A surface that mixes charged side chains with exposed hydrocarbon poses a double problem: a binder must cover the greasy parts without stranding the charges away from water. The site studied here, on large ribosomal subunit protein bL12, was such a surface, with lysines, glutamates and an arginine set among leucines.

Target sequence: MAKLSQDDLLAQFEEMTLIELSEFVKAFEEKFDVTAAAAVAVAGPAAGGAPAEAEAEQDEFDVILTGAGEKKIQVIKVVRELTSLGLKEAKDLVDGTPKPVLEKVAKEAAEKAAESLKAAGASVEVK

Starting antibody Fv: VH: QITLKESGPTLVKPTQTLTLTCTFSGFSLAPDFGGKSWIRQPPGKALEWLASIYDADQYIYNPSLKSRLTVTKDTSKNQVVLTMTNMDPVDTATYYCARQKFGSAEYWGQGTLVTVSS VL: DIQMTQSPSSLSTSVGDRVTITCRASQDVDDALAWYQQKPGKAPKLLIYDADSLQSGVASRFSGSGSGTDFTFTISSLQPEDVATYFCQQSVKGIWTFGQGTKLEIK

Predicted complex (target, then binder):
Amino acid sequence: MAKLSQDDLLAQFEEMTLIELSEFVKAFEEKFDVTAAAAVAVAGPAAGGAPAEAEAEQDEFDVILTGAGEKKIQVIKVVRELTSLGLKEAKDLVDGTPKPVLEKVAKEAAEKAAESLKAAGASVEVK
Amino acid sequence: QITLKESGPTLVKPTQTLTLTCTFSGFSLAPDFGGKSWIRQPPGKALEWLASIYDADQYIYNPSLKSRLTVTKDTSKNQVVLTMTNMDPVDTATYYCARQKFGSAEYWGQGTLVTVSS
Amino acid sequence: DIQMTQSPSSLSTSVGDRVTITCRASQDVDDALAWYQQKPGKAPKLLIYDADSLQSGVASRFSGSGSGTDFTFTISSLQPEDVATYFCQQSVKGIWTFGQGTKLEIK
């Protein structure tokens, strides 16, 4: 079977409810032994991005942009989609890293935002 | 085809609470990163922005109306809900919901006229 | 709060004429400015976003320019279907303010 394009996959994700997307992310993480959230080690560093159980008690997260990478224009576009920022404000945020993009948001929203920023080429921390 | 439709009462008495619902078709609110906004227009007057809600649980309200406004999102019903307390005849207006594109209202509902009178 | 002042408040001109409408912000809004068209009984229609970007599906005779506090909306050659009210909107920090509108008529 031919692989689906990134655009086809993204179109399908756009049709999912928040609950359905959350369940897909969990299944994806399990299948590929990775985590979308920042890992906090229990009894040592989490290998390969395993979920940090200690951070599971936290219910509000900040999404910190730590670097724009090589695709600054695409990172700016994602920042504008995630926030109410205008073009200049978004450029200033991206140029002035490290900077918070989102503050005090739910875990699922923080993880989605971090994934979108990383997909655009950014370096991101969720804490 | 993306469409938005406002629904709710068309007549409200002074002091009552208005609840309006915006139903989205042609895309899912989960996930959709673009902001969703409520805007009103009194007859013959300028547009007035009321509130915006974003997918990351951020809410922004018009500062002059903030104490009277609440916006919520129900992704299972693909809806955004506006609640406005203590309605007054000056709040008579056509109420629109909109989906944002970079701080601009790209898609608009048809609007619903809400009349506030005793 | 940021105030948006449009001029002129109304305008009557001929088919084929160039139309210019201005919008002045009381504070720097950078390029966070949009232009809308609204016909009677209808919801507004987005024409221009980010001060000078043409919305998809909007005719190329519409354009916008400016940044900061002074913005201009132009119809290069007025068409009969362009009879409407036009207004600007700023969105700095997610707070929106609309101009009062410019009523455009054909004489």
């Amino acid at each position: 079977m031919a692989k689906l394009s990134q655009d086809d996959l993204l179109a399908q994700f756009e049709e999912m409810t928040l609950i359905e997307l959350s369940e897909f992310v969990k299944a994806f993480e399990e299948k590929f032994d990775v985590t979308a959230a920042a890992a906090v080690a229990v009894a040592g560093p989490a290998a390969g991005g395993a979920p940090a159980e200690a951070e599971a008690e936290q219910d509000e997260f900040d999404v910190i942009l730590t670097g724009a990478g090589e695709k600054k224009i695409q990172v700016i576009k994602v920042v504008r989609e995630l926030t109410s920022l205008g073009l200049k404000e978004a450029k200033d945020l991206v140029d002035g890293t490290p900077k918070p993009v989102l503050e005090k948001v739910a875990k699922e929203a923080a993880e989605k935002a971090a994934e979108s920023l990383k997909a655009a080429g950014a370096s991101v921390e969720v804490k | 085809q993306i469409t938005l439709k406002e629904s709710g009462p068309t007549l409200v008495k002074p002091t009552q609470t208005l609840t309006l619902t915006c139903t989205f078709s042609g895309f899912s609110l989960a996930p959709d990163f673009g902001g969703k906004s409520w805007i009103r227009q009194p007859p013959g007057k300028a547009l007035e922005w009321l509130a915006s809600i974003y997918d990351a649980d951020q809410y922004i309200y018009n500062p002059s109306l903030k104490s009277r406004l609440t916006v919520t999102k129900d992704t299972s019903k693909n809806q955004v809900v506006l609640t406005m307390t203590n309605m007054d005849p000056v709040d008579t207006a056509t109420y629109y919901c909109a989906r944002q594109k970079f701080g601009s209202a790209e898609y608009w509902g048809q609007g619903t006229l809400v009349t506030v009178s005793s | 709060d940021i105030q948006m002042t449009q001029s002129p408040s109304s305008l009557s001109t001929s088919v084929g004429d160039r139309v210019t409408i201005t919008c002045r912000a009381s504070q720097d809004v950078d390029d966070a400015l949009a232009w809308y068209q609204q016909k009677p009984g209808k919801a507004p229609k987005l024409l221009i976003y980010d001060a000078d970007s043409l919305q998809s599906g909007v005719a190329s005779r519409f354009s916008g320019s400016g940044s900061g506090t002074d913005f201009t909306f132009t119809i290069s050659s007025l068409q009969p279907e362009d009879v409407a009210t036009y207004f600007c909107q700023q969105s700095v920090k997610g707070i929106w303010t609309f101009g009062q509108g410019t009523k455009l008529e054909i004489k």

All structures and binding outcomes were computer predictions, not measurements. Numbering runs sequentially along each chain. Binder residues are marked heavy or light, and unmarked residues belong to the target.

## Trial 1

Heavy F102Y and light D30E came together. Heavy F102, in CDR-H3, had rested against target K77 and R80, and light D30, in CDR-L1, against K88. According to the prediction, the pair made the binder worse at holding the target. No reliable pose emerged to explain why, and the starting design remained the running best.

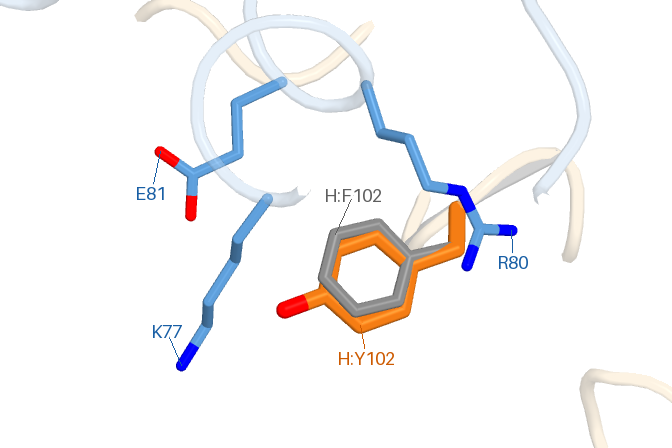
Heavy F102Y is laid onto the earlier pose near K77, R80 and E81, with the old side chain gray, the new one orange and target residues blue. Throughout, dashed lines are the polar contacts of just the one model drawn; the discussion ignores those that don't recur across predictions.

## Trial 2

Light A32N replaced a CDR-L1 alanine that had no consistent contact. The variant was predicted to bind more tightly than the running best and was kept. The asparagine only grazed R80, G86 and L87, but the pose shifted and heavy A56 met V105. The benefit may have come from that repositioning.

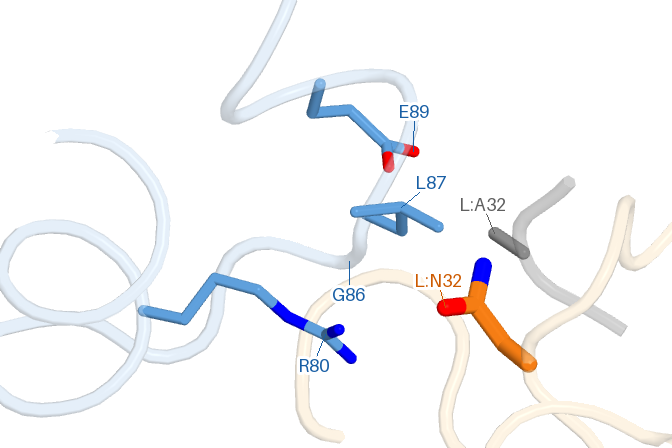
Light A32N is shown with R80, G86, L87 and E89.

## Trial 3

Heavy F102N accompanied light N32E. The phenylalanine had lain against K77 and R80, its backbone hydrogen-bonded to R80, while the asparagine had skimmed R80, G86 and L87. The modelled binder engaged the target far less tightly than the running best. Its pose was uncertain. Losing the ring's packing was a plausible cause, though the glutamate could also have contributed.

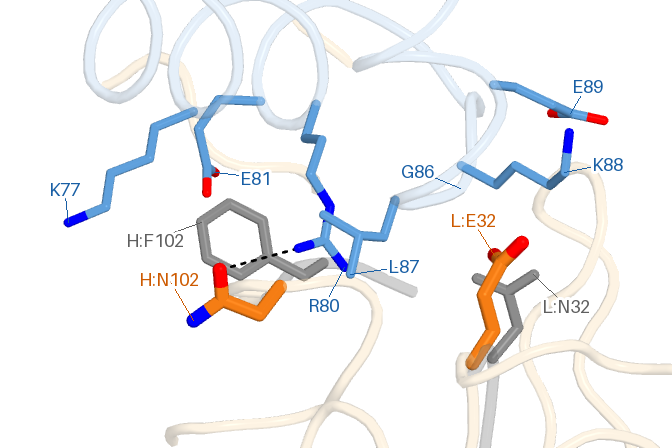
Heavy F102N and light N32E are shown with K77, R80, G86 and L87.

## Trial 4

Heavy F33I exchanged a CDR-H1 ring that had covered E81, L82, K112 and A113. The result was a far tighter predicted binder, which became the running best. Isoleucine retained E81, L82 and K112. Nearby, K112 gained a backbone hydrogen bond from heavy A30 and a salt bridge with heavy D55, although heavy P31 eased off K112 and heavy A56 left L102. The smaller hydrophobe probably let the loops settle better against these helices.

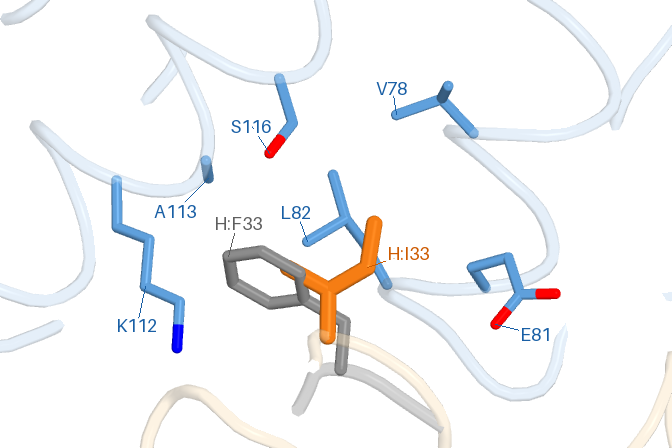
Heavy F33I is shown with E81, L82, K112 and A113.

## Trial 5

Heavy I33R was paired with heavy Y54F. The isoleucine had contacted E81, L82 and K112, and the CDR-H2 tyrosine the loop residues T83 and S84. The computed outcome was strongly negative for binding. Phenylalanine kept the loop contacts, while arginine touched E81 and hydrogen-bonded to S116 but left L82 and K112. The salt bridge from heavy R99 to E81 also vanished. A long cation probably suited this spot poorly, though the missing hydroxyl may have mattered too.

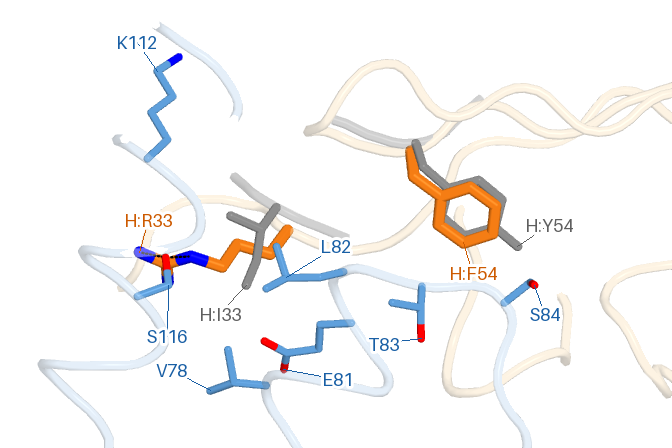
Heavy I33R and heavy Y54F are shown with E81, L82, T83, S84 and S116.

## Trial 6

Heavy Y54S and heavy Q58Y both altered CDR-H2, where the tyrosine had covered T83 and S84 and the glutamine had brushed the strand residues L102, E103 and V105. The prediction made this binder much worse at holding the target. Without a dependable pose, the contacts offered no explanation.

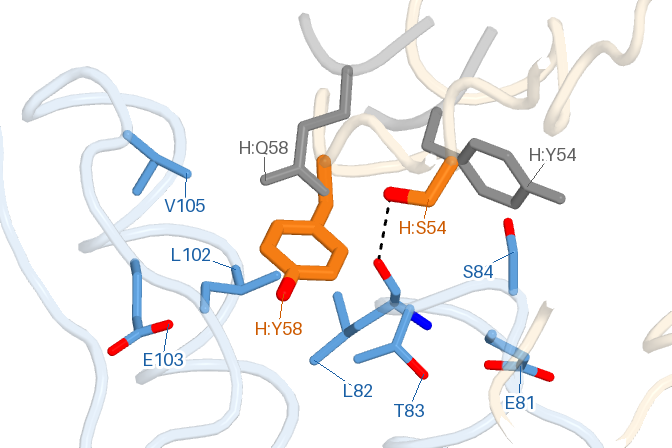
Heavy Y54S and heavy Q58Y are shown with T83, S84, L102, E103 and V105.

## Trial 7

Heavy P31D came with heavy D55F. The proline had only grazed K112, whereas the aspartate had formed a salt bridge with it. Predicted binding was tighter than for the running best, and both substitutions were carried forward. Heavy D31 now paired with K112, and heavy F55 lay across L82, A109 and K112. Heavy A56 regained L102, while heavy A30 lost its hydrogen bond. Together, the substitutions seemed to preserve a charge pair while adding hydrophobic cover.

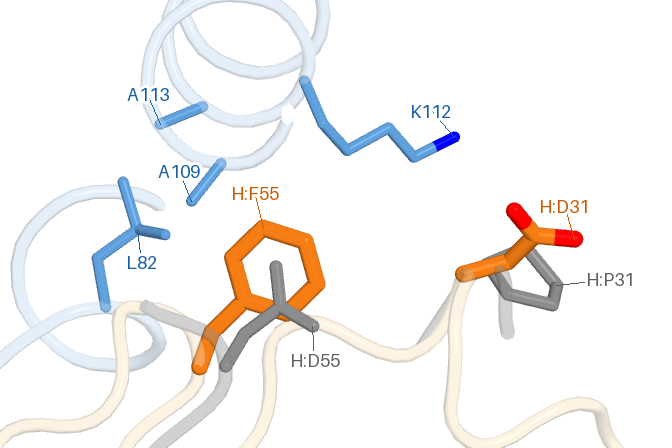
Heavy P31D and heavy D55F are shown with L82, A109 and K112.

## Trial 8

Light N32Y put a ring where asparagine had lightly touched R80, G86 and L87. This binder was expected to engage the target far less tightly than the running best. Tyrosine pressed against G86 and E89, but was perhaps too bulky to sit comfortably beside this loop.

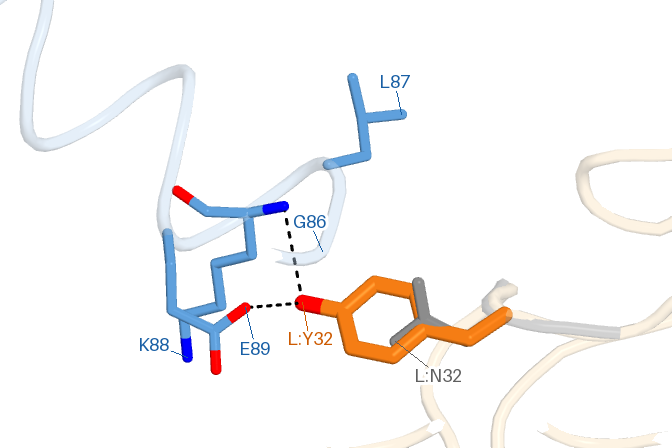
Light N32Y is shown near G86 and E89, with the old binder laid onto the new pose.

## Trial 9

Heavy Y54N, on its own, replaced the ring lying over T83 and S84. The result was a looser predicted binder. Asparagine made only glancing contact with L82, and heavy A56 lost L102. The shorter side chain apparently could not cover the loop as tyrosine had.

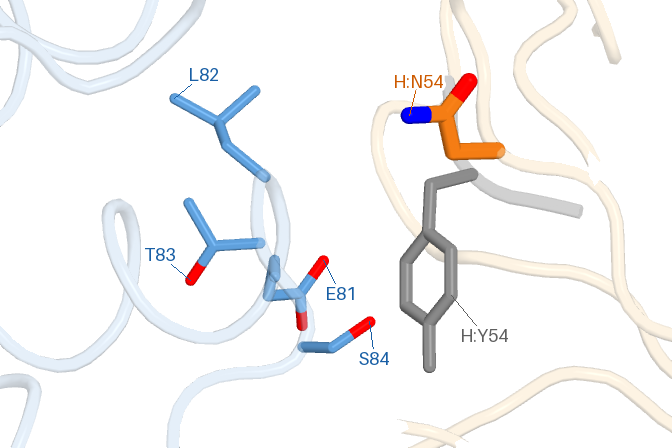
Heavy Y54N is shown with L82, T83 and S84.

## Trial 10

Heavy G34R joined light N32D. The glycine had scarcely reached E81, and the asparagine had skimmed R80, G86 and L87. The computed outcome was roughly flat, so neither was kept. Aspartate met G86 and hydrogen-bonded to the L87 backbone. Arginine formed a salt bridge with E81 while heavy R99 lost its own, suggesting that one charge partner merely replaced another.

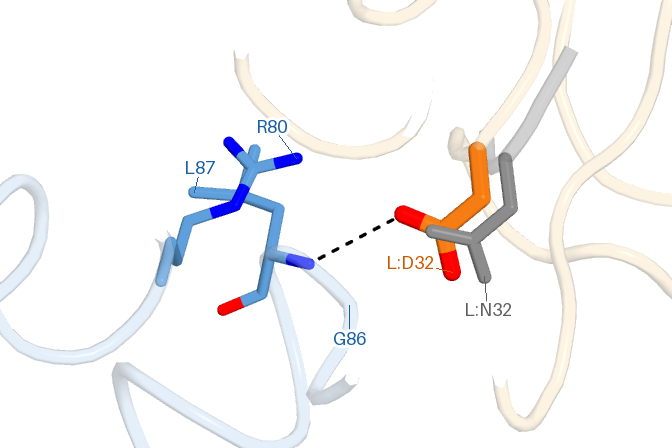
Light N32D is shown with R80, G86 and L87.

## Trial 11

Heavy F55K replaced the ring spanning L82, A109 and K112. According to the prediction, it made the binder far worse at holding the target. Lysine contacted only K112, so it probably both sacrificed hydrophobic packing and brought like charges together.

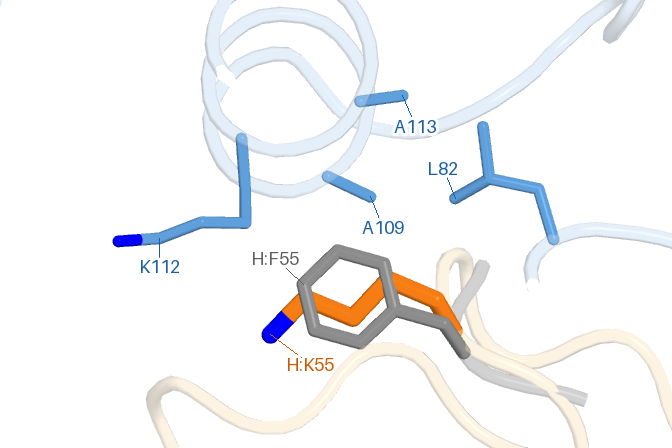
Heavy F55K is shown with L82, A109 and K112.

## Trial 12

Light K93H changed a CDR-L3 lysine that, in the running best, just brushed S84. Predicted binding was essentially indistinguishable, and lysine stayed. Histidine brushed S84 too, suggesting that this position contributed little.

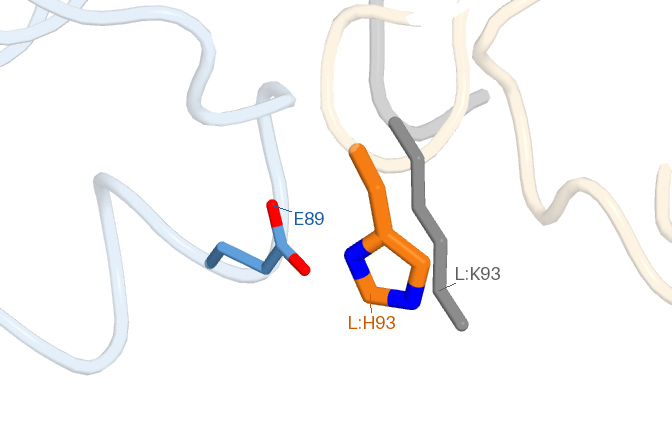
Light K93H is shown with E89.

## Trial 13

Heavy Y54R and heavy F55M replaced adjacent rings, the first on T83 and S84, the second on L82, A109 and K112. The modelled binder engaged the target less tightly than the running best. Arginine kept only T83, and methionine traded L82 for A113. Heavy A56 lost L102, and heavy R99 its bridge to E81. Flexible chains may have fitted less well than rings, though neither substitution was isolated.

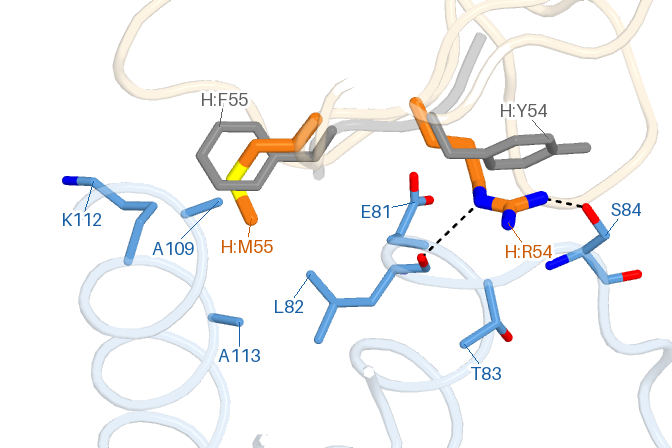
Heavy Y54R and heavy F55M are shown with L82, T83, S84, A109, K112 and A113.

## Trial 14

Light N32D was combined with light V92Y. The asparagine had grazed R80, G86 and L87, while the CDR-L3 valine had no lasting contact. The result was about as tight a predicted binder as the running best, and was not kept. Tyrosine found no steady partner, and aspartate sat near the like-charged E89. Light D30 met K88 and light K93 paired with E89, possibly offsetting that repulsion.

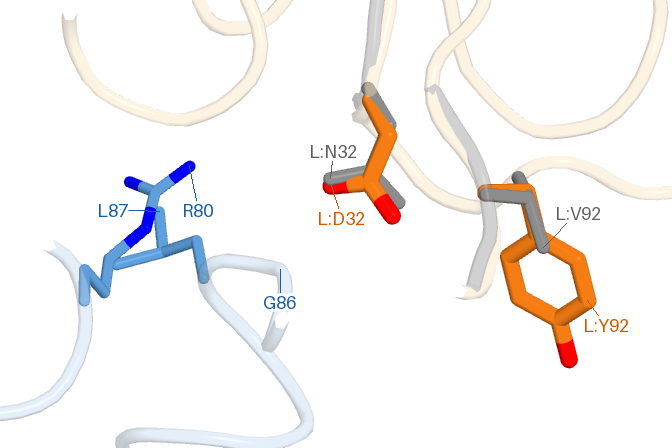
Light N32D and light V92Y are shown with R80, G86 and L87.

## Trial 15

Light N32D alone replaced the asparagine beside R80, G86 and L87. Against the running best, the computed outcome was about flat, and asparagine stayed. Aspartate contacted G86 and hydrogen-bonded to the L87 backbone, perhaps just repaying the cost of shedding water. This also implied that its earlier companions, heavy G34R and light V92Y, had added little.

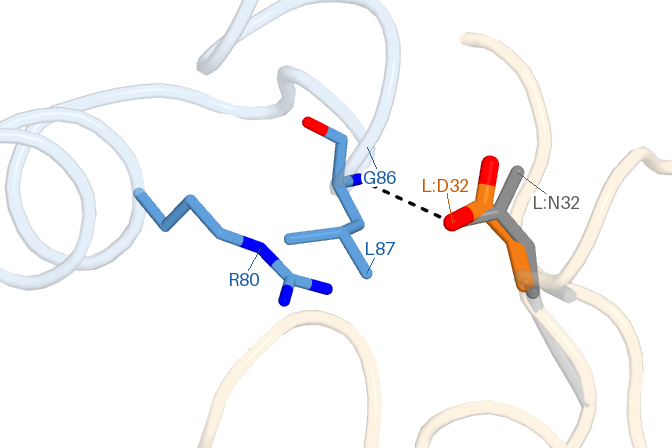
Light N32D is shown beside R80, G86 and L87.

## What the predictions favored

The overall best came from trial 7 and carried light A32N, heavy F33I, heavy P31D and heavy D55F. It was predicted to bind far better than the start, with a confidently modelled interface.

Final sequence: VH: QITLKESGPTLVKPTQTLTLTCTFSGFSLADDIGGKSWIRQPPGKALEWLASIYFADQYIYNPSLKSRLTVTKDTSKNQVVLTMTNMDPVDTATYYCARQKFGSAEYWGQGTLVTVSS VL: DIQMTQSPSSLSTSVGDRVTITCRASQDVDDNLAWYQQKPGKAPKLLIYDADSLQSGVASRFSGSGSGTDFTFTISSLQPEDVATYFCQQSVKGIWTFGQGTKLEIK

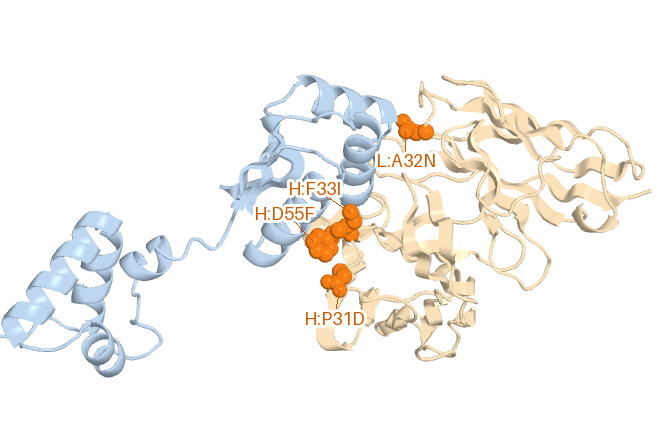
The final complex is shown with the target pale blue, the binder pale orange and side chains that differ from the start as orange spheres.

The predictions favored hydrophobic cover from the heavy chain: a compact isoleucine at heavy 33 and a phenylalanine at heavy 55 around target L82, a tyrosine at heavy 54 over T83 and S84, and heavy A56 against L102 and V105. Heavy F102 lay on K77, R80 and E81, although it was never varied alone. Complementary charges accompanied this packing, with heavy D31 facing K112, heavy R99 facing E81 and light D50 facing R80. At light 32, a small polar residue, asparagine or aspartate, did best.

The predictions disfavored a bulky ring at light 32, loss of the ring at heavy 54, and positive charge at heavy 55 or, less certainly, heavy 33. A new salt bridge or hydrogen bond did not by itself improve predicted binding, so each is best judged alongside the contacts it displaces.